Mutating a nanobody against a YgiT-type zinc finger protein

The starting design is a nanobody that sits with CDR1 and CDR2 against a helix of its target, a bacterial YgiT-type zinc finger domain-containing protein, while CDR3 reaches across the neighboring strands. All structures and outcomes here are computed predictions, untested by experiment.

Target sequence: MKCVICKLGETRPGTATITLSRDGTTLVVKGVPASVCANCGEEYVDEGTAARLLRTAEEAARAGVQVDVREYVAA

Starting nanobody: QVQLVESGGGLVQAGGSLRLSCAASGRIGSTDPMGWYRQAPGKQRELVAAIIGEGFTDYGDFVKGRFTISRGNAKNTVYLQMNSLSVEDTAVYYCAARLHILNLDKLDDPNRWEYWGQGTQVTVSS

Co-folded model of the target and the binder:
Amino acid sequence: MKCVICKLGETRPGTATITLSRDGTTLVVKGVPASVCANCGEEYVDEGTAARLLRTAEEAARAGVQVDVREYVAA
Amino acid sequence: QVQLVESGGGLVQAGGSLRLSCAASGRIGSTDPMGWYRQAPGKQRELVAAIIGEGFTDYGDFVKGRFTISRGNAKNTVYLQMNSLSVEDTAVYYCAARLHILNLDKLDDPNRWEYWGQGTQVTVSS
Repeated sequence: MKCVICKLGETRPGTATITLSRDGTTLVVKGVPASVCANCGEEYVDEGTAARLLRTAEEAARAGVQVDVREYVAA
Repeated sequence: QVQLVESGGGLVQAGGSLRLSCAASGRIGSTDPMGWYRQAPGKQRELVAAIIGEGFTDYGDFVKGRFTISRGNAKNTVYLQMNSLSVEDTAVYYCAARLHILNLDKLDDPNRWEYWGQGTQVTVSS
């Protein structure tokens, strides 16, 4: 897709590191599938992937996790 | 396309409270960030609060616990509860939305938001 931030580049399949934090819990997920702008590097995560990561982070916060770093696991 | 409509602004005395609302139309889900910015005359827009989902929030340093962002049950509405208001909080408050991003730390840059409301005036009198 055309990048909506720089308005010059096209996005390509890539990965992103996503950090989600709340109330003393930090979850870092590496290797998250993303569309990445070839010009400016802006990262785009689709709705399905985003929903999965938010659910994972909510579960970690409920469990009292302070910091966790993991790789993205495809279903 | 997403359209954002703010409401709830007005005149309030220092120490008072206001609740701002922003209703989104179009395709926006709870995984897409929404937030509030403000701009006082002669100043740059600054992040007030941002939310992803229902509990992943970030606040501008000036908020100091006085404001709370929340997301309604319909997921396309966000609220800003503003308590302990002072004259320095006088500004136009803008609702904003961004699709397809999860890193809140990137959302303190106004250029990373895709959609903006028209703004609602908040005026705090001493």

Numbering is sequential along each chain, with no antibody scheme. The nanobody's T31, I52, F56 and L102 gather around L54 on the target helix. Binder residues H100 and N103 hydrogen-bond to the target backbone, R98 and R112 form salt bridges with target E42, and K106 pairs with target E43. Each variant is made from the running best and compared with it.

Problem. What does T31W, in CDR1, do to predicted binding?

Solution. The variant is predicted to bind more weakly. Threonine fits against A50, A51 and L54 on the target helix, whereas tryptophan trades A50 for E47. Binder H100 also loses its backbone hydrogen bond to target V45, suggesting that the bulky ring disturbs the fit of CDR3.

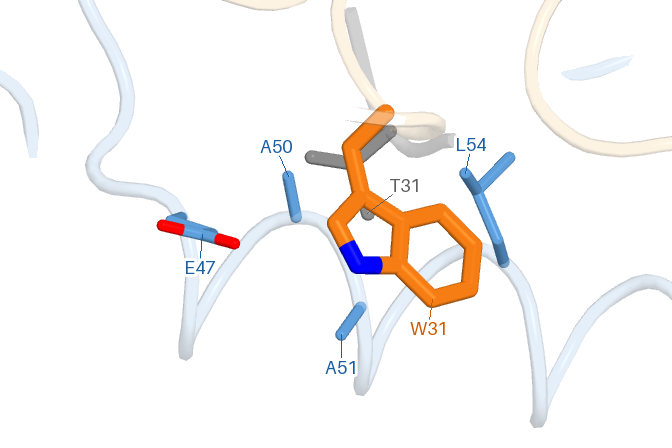
T31W beside target E47, A50, A51 and L54, with the old side chain gray, the new one orange and target residues blue. Throughout, dashed lines are the polar contacts of just the one model drawn; a bond that most other predictions lack is treated as absent in the text.

Problem. How does the neighboring mutation S30A fare?

Solution. It is predicted to be neutral and is not kept. Neither serine nor alanine makes lasting contact with the target, so the hydroxyl appears dispensable.

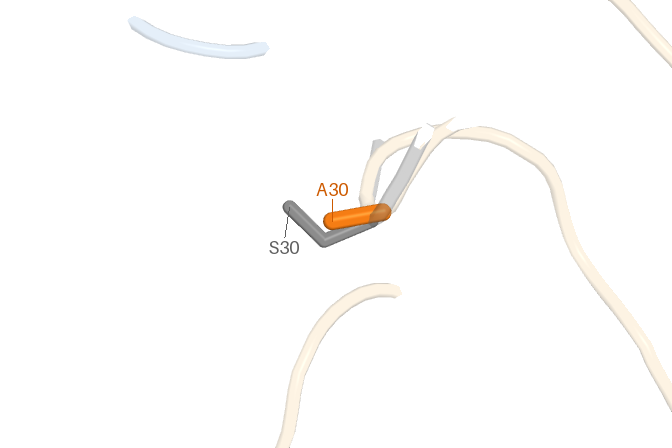
S30A, with no target residue near enough to draw.

Problem. What follows from R112Y, in CDR3?

Solution. The calculation strongly disfavors it. Arginine forms a salt bridge with target E42, and with tyrosine the model cannot place the nanobody reliably. Losing the charge pair is a plausible cause.

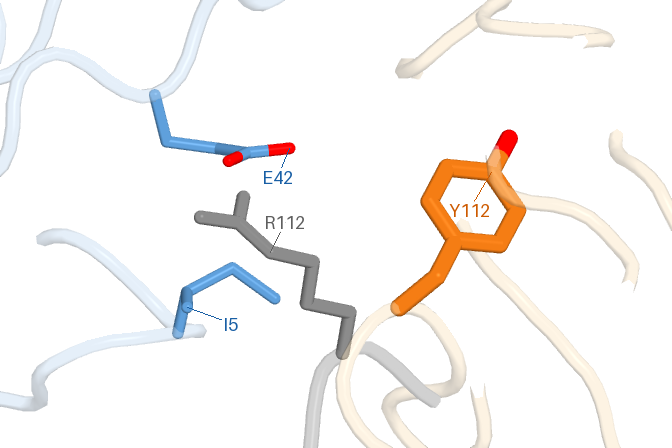
R112Y with target I5 and E42.

Problem. Where does L99K, also in CDR3, rank?

Solution. It ranks higher and becomes the running best. Neither leucine nor lysine steadily touches the target, so the contacts do not explain the gain.

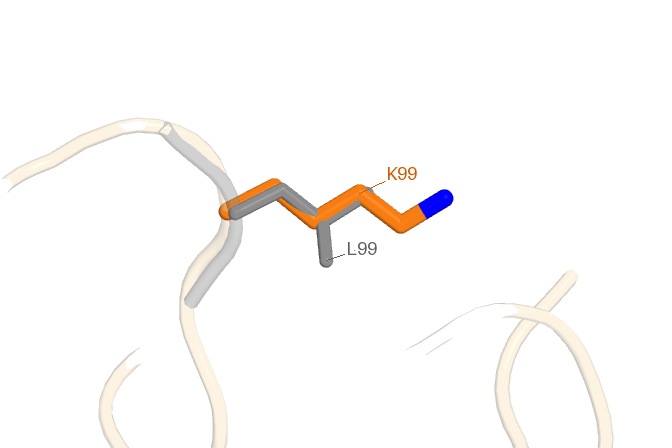
L99K, with no target residue within drawing range.

Problem. How does the model judge T31R, a positive charge in CDR1?

Solution. By the model, this variant is much less likely to bind. Arginine gains a salt bridge with target E47 but gives up A50, and binder H100 loses its backbone bond to target V45. A charge pair apparently cannot compensate for a long side chain where a compact one fits.

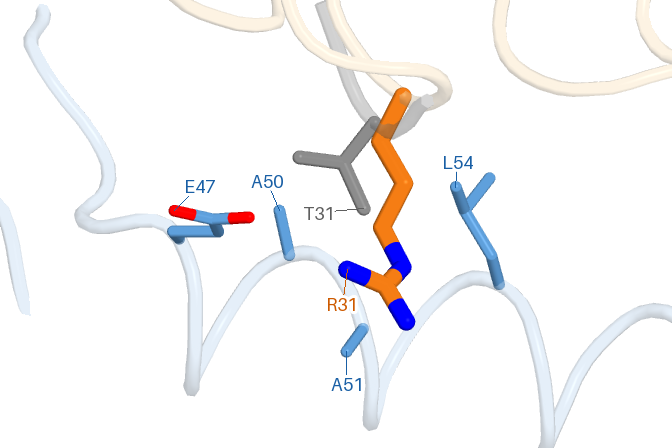
T31R with target E47, A50, A51 and L54.

Problem. What comes of adding a side chain in CDR2 with G55Q?

Solution. The ranking is about the same, and the running best stands. Glycine only grazes target R22, while glutamine rests against it and forms a hydrogen bond. Binder L104 gains a backbone bond to target T19 as binder H100 loses its own to V45, so gains and losses may cancel.

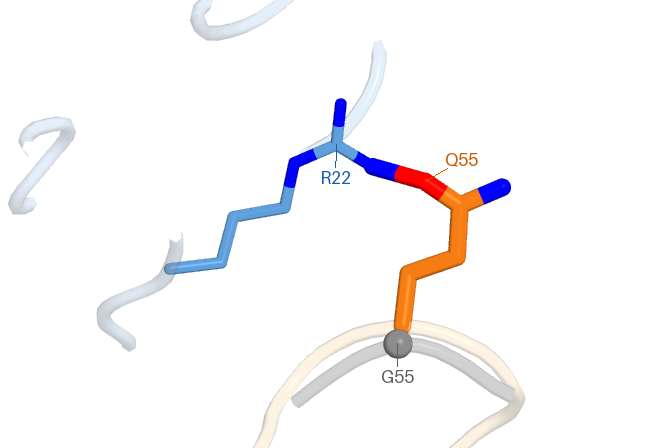
G55Q with target R22.

Problem. What is the effect of I101E, in CDR3?

Solution. It is predicted to be deleterious. Isoleucine lightly brushes target E42, and glutamate puts a negative charge beside that acid, probably causing repulsion.

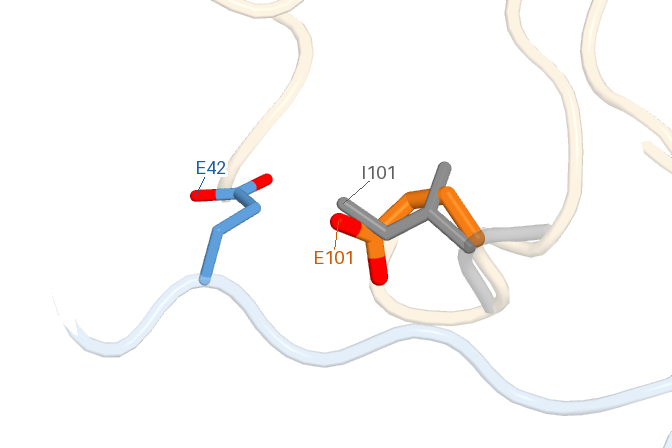
I101E with target E42.

Problem. R98K exchanges one basic CDR3 residue for another. How does it rank?

Solution. It ranks far lower. Lysine still touches target I5 but loses the salt bridge with E42, and binder L102 comes away from target L54. Charge alone seems insufficient, and arginine's longer reach and forked hydrogen-bonding tip probably matter.

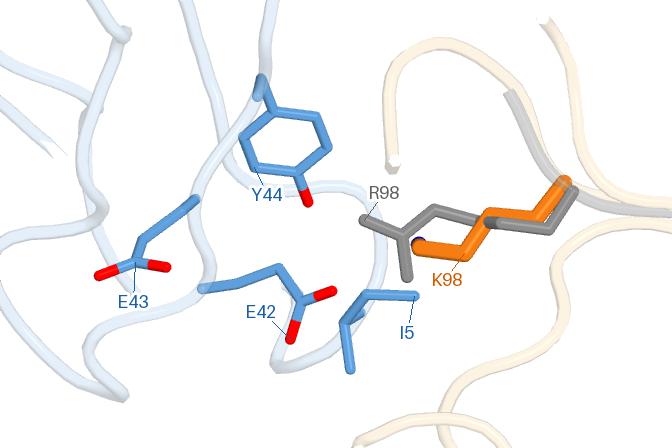
R98K with target I5, E42, E43 and Y44.

Problem. What happens when G29S in CDR1 joins H100Y and I101M in CDR3?

Solution. The variant is predicted to bind more tightly, and all three mutations enter the running best. Serine hydrogen-bonds to target E47, where glycine has no stable contact. Tyrosine preserves histidine's contacts with target Y44 and V45, including the backbone bond, and methionine, like isoleucine, only skims target E42. The serine bond is a tempting explanation, but no variant isolates it.

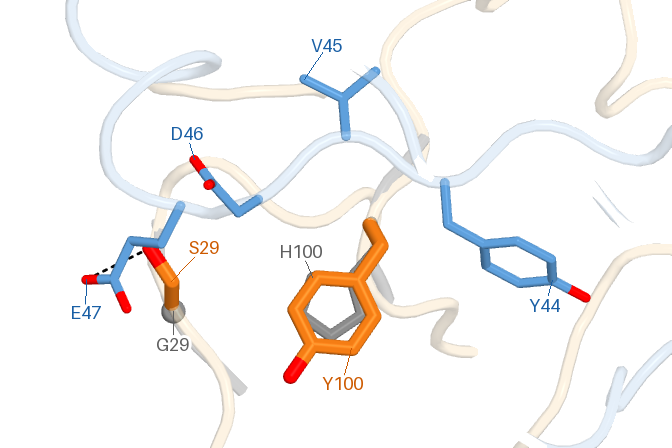
H100Y and G29S with target Y44, V45, D46 and E47.

Problem. How does Y100L compare with this running best?

Solution. The calculation has no clear preference, so tyrosine stays. Leucine likewise lies against target Y44 and V45, keeps the backbone bond and also touches D46. An aromatic ring seems unnecessary here, consistent with a hydrogen bond made by the main chain.

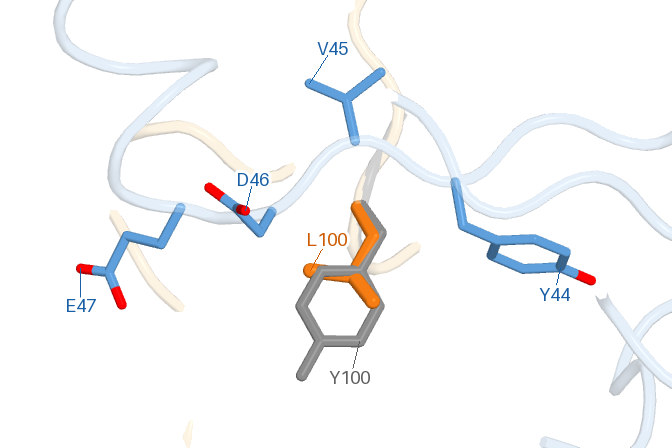
Y100L with target Y44, V45, D46 and E47.

Problem. What do G55L and F56G in CDR2 do together with N103T in CDR3?

Solution. The combination is disfavored by the calculation. Leucine reaches target R22 and E58, but glycine gives up phenylalanine's broad coverage of the target strand (L20, S21, R22) and helix (L54, A57, E58). Threonine keeps asparagine's bond to the backbone of target T19 but loses the one to T17, and the nanobody shifts. Removing the ring is a likely cost, though the mutations cannot be judged separately.

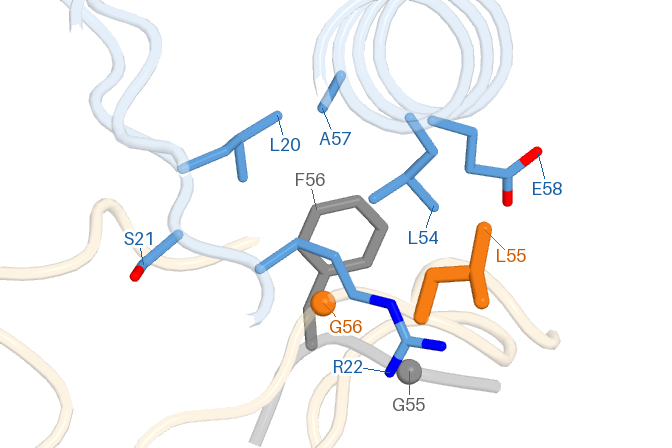
F56G and G55L with target L20, S21, R22, L54, A57 and E58.

Problem. What is predicted for I52W, in CDR2?

Solution. Binding is predicted to be much weaker. Tryptophan keeps isoleucine's contact with target L54 and reaches L20, but binder F56 loses L20, and binder Y100 loses its backbone bond to target V45. The larger ring seems to compete with a neighbor for surface already covered.

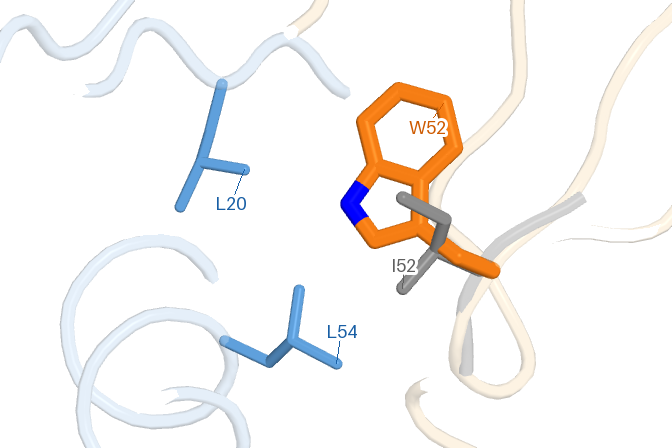
I52W with target L20 and L54.

Problem. Where does the CDR3 mutation R98N rank?

Solution. It falls far below the running best. The short, neutral asparagine holds neither target I5 nor E42, and the nanobody changes position. Together with R98K, this points to a specific need for arginine.

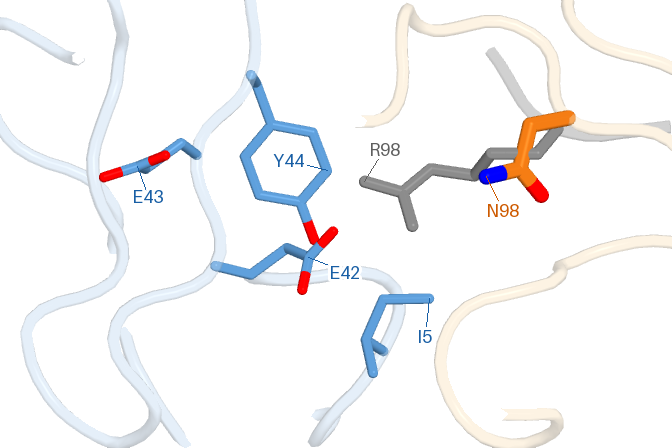
R98N with target I5, E42, E43 and Y44.

Problem. Back in CDR1, what does T31K do?

Solution. It makes binding less likely, by the model. Lysine retains target A51 and L54 but loses A50, and binder S29 no longer nestles against target E47, although binder K99 gains a salt bridge there. Tryptophan, arginine and lysine all forfeit A50, suggesting that this spot on the helix suits a small residue.

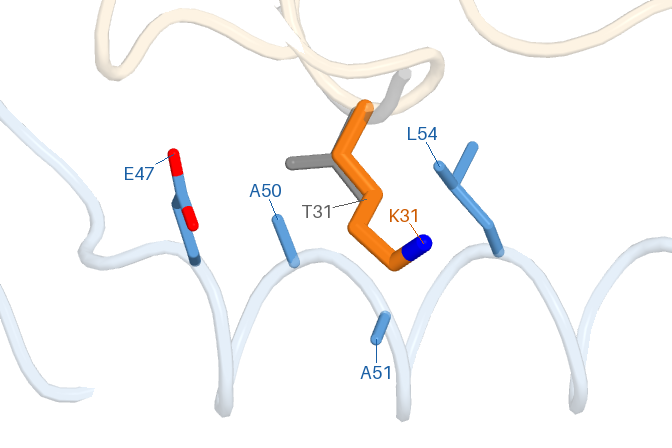
T31K with target E47, A50, A51 and L54.

Problem. What is the effect of D105Y, in CDR3?

Solution. It is predicted to be beneficial and joins the running best. Aspartate has no persistent partner, whereas tyrosine lies against T19 on a target strand. The added contact may account for the gain, and removing a negative charge from a loop that faces acidic target residues could also help.

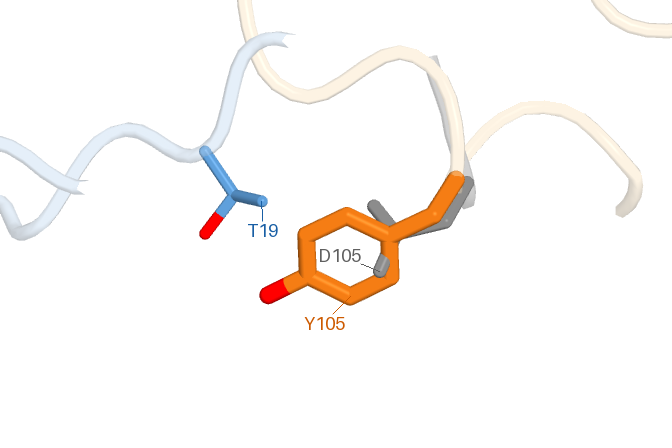
D105Y with target T19.

Problem. How does G55F in CDR2 fare alongside L102K and R112N in CDR3?

Solution. The variant is strongly disfavored by the calculation. Phenylalanine adds contact with target R22 and E58. However, lysine abandons leucine's hydrophobic patch of target I18, A50, L53 and L54 to pair with E42, while asparagine loses arginine's salt bridge to that acid. The nanobody shifts, and its M101 moves onto the patch. Burying a charge is costly, which may explain the rearrangement, but no single mutation can be blamed.

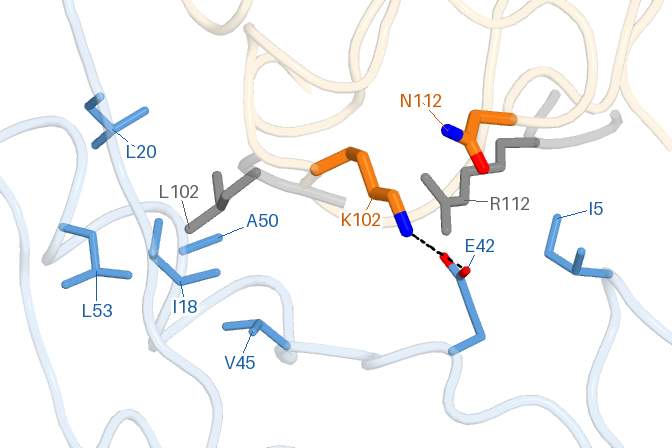
L102K and R112N with target I5, I18, L20, E42, V45, A50 and L53.

Problem. What about G55A in CDR2 with Y100R and L102V in CDR3?

Solution. This variant ranks far lower. Alanine, like glycine, hardly meets target R22. Arginine keeps target Y44 but loses tyrosine's contacts with V45 and D46, and valine leaves the hydrophobic patch, part of which binder M101 takes over. Valine may be too short to replace leucine, though Y100R could also be responsible.

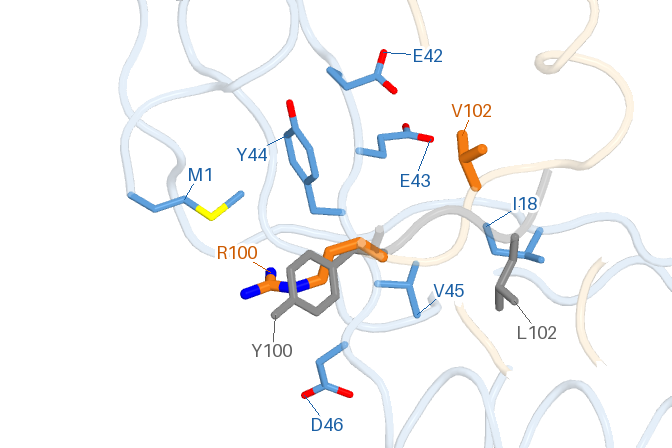
Y100R and L102V with target M1, I18 and E42 through D46.

Problem. N103Q lengthens a CDR3 side chain by one carbon. What results?

Solution. The variant is predicted to bind much more weakly. Asparagine hydrogen-bonds to the backbone of target T17 and T19, whereas glutamine bonds only to T17 and merely touches T19. Binder R98 loses close contact with target I5 and E42, and binder Y100 loses its bond to target V45. The amide apparently needs precise spacing from the strand.

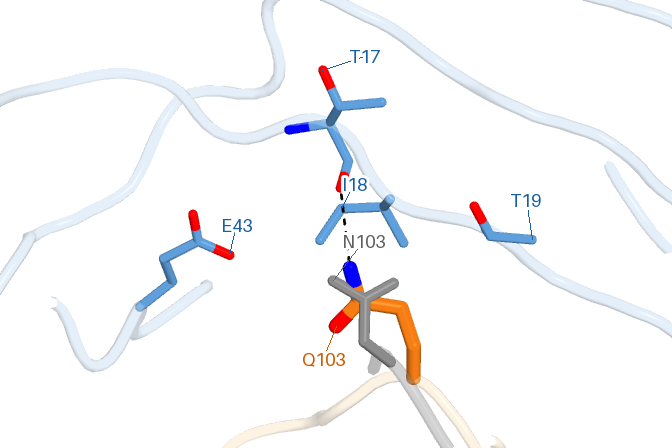
N103Q with target T17, I18, T19 and E43.

The best design overall carries G29S, L99K, H100Y, I101M and D105Y. It ranks far higher than the start, and its interface is predicted with confidence.

Final nanobody: QVQLVESGGGLVQAGGSLRLSCAASGRISSTDPMGWYRQAPGKQRELVAAIIGEGFTDYGDFVKGRFTISRGNAKNTVYLQMNSLSVEDTAVYYCAARKYMLNLYKLDDPNRWEYWGQGTQVTVSS

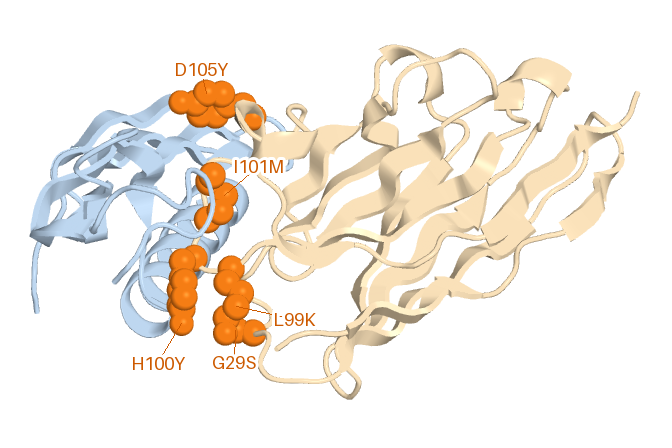
The final complex, with the target pale blue, the binder pale orange and side chains that differ from the start as orange spheres.

Against this target, the predictions favor a closely fitted, largely hydrophobic surface around target L54: compact T31, moderately sized I52, aromatic F56 spanning strand and helix, and L102 on the patch beside target I18. The case for F56 and L102 rests on their contacts and on combined mutations. The predictions also favor arginines at binder positions 98 and 112 to meet target E42, and asparagine at 103 to bond with the backbone of target T17 and T19.

At binder position 100, either tyrosine or leucine preserves the backbone bond to target V45. The model also prefers tyrosine at 105 against target T19, lysine at 99 for no visible reason, and S29 together with Y100 and M101. It disfavors long or bulky residues at 31, tryptophan at 52 and an acid at 101, and a new contact is generally a poor trade when it displaces established ones.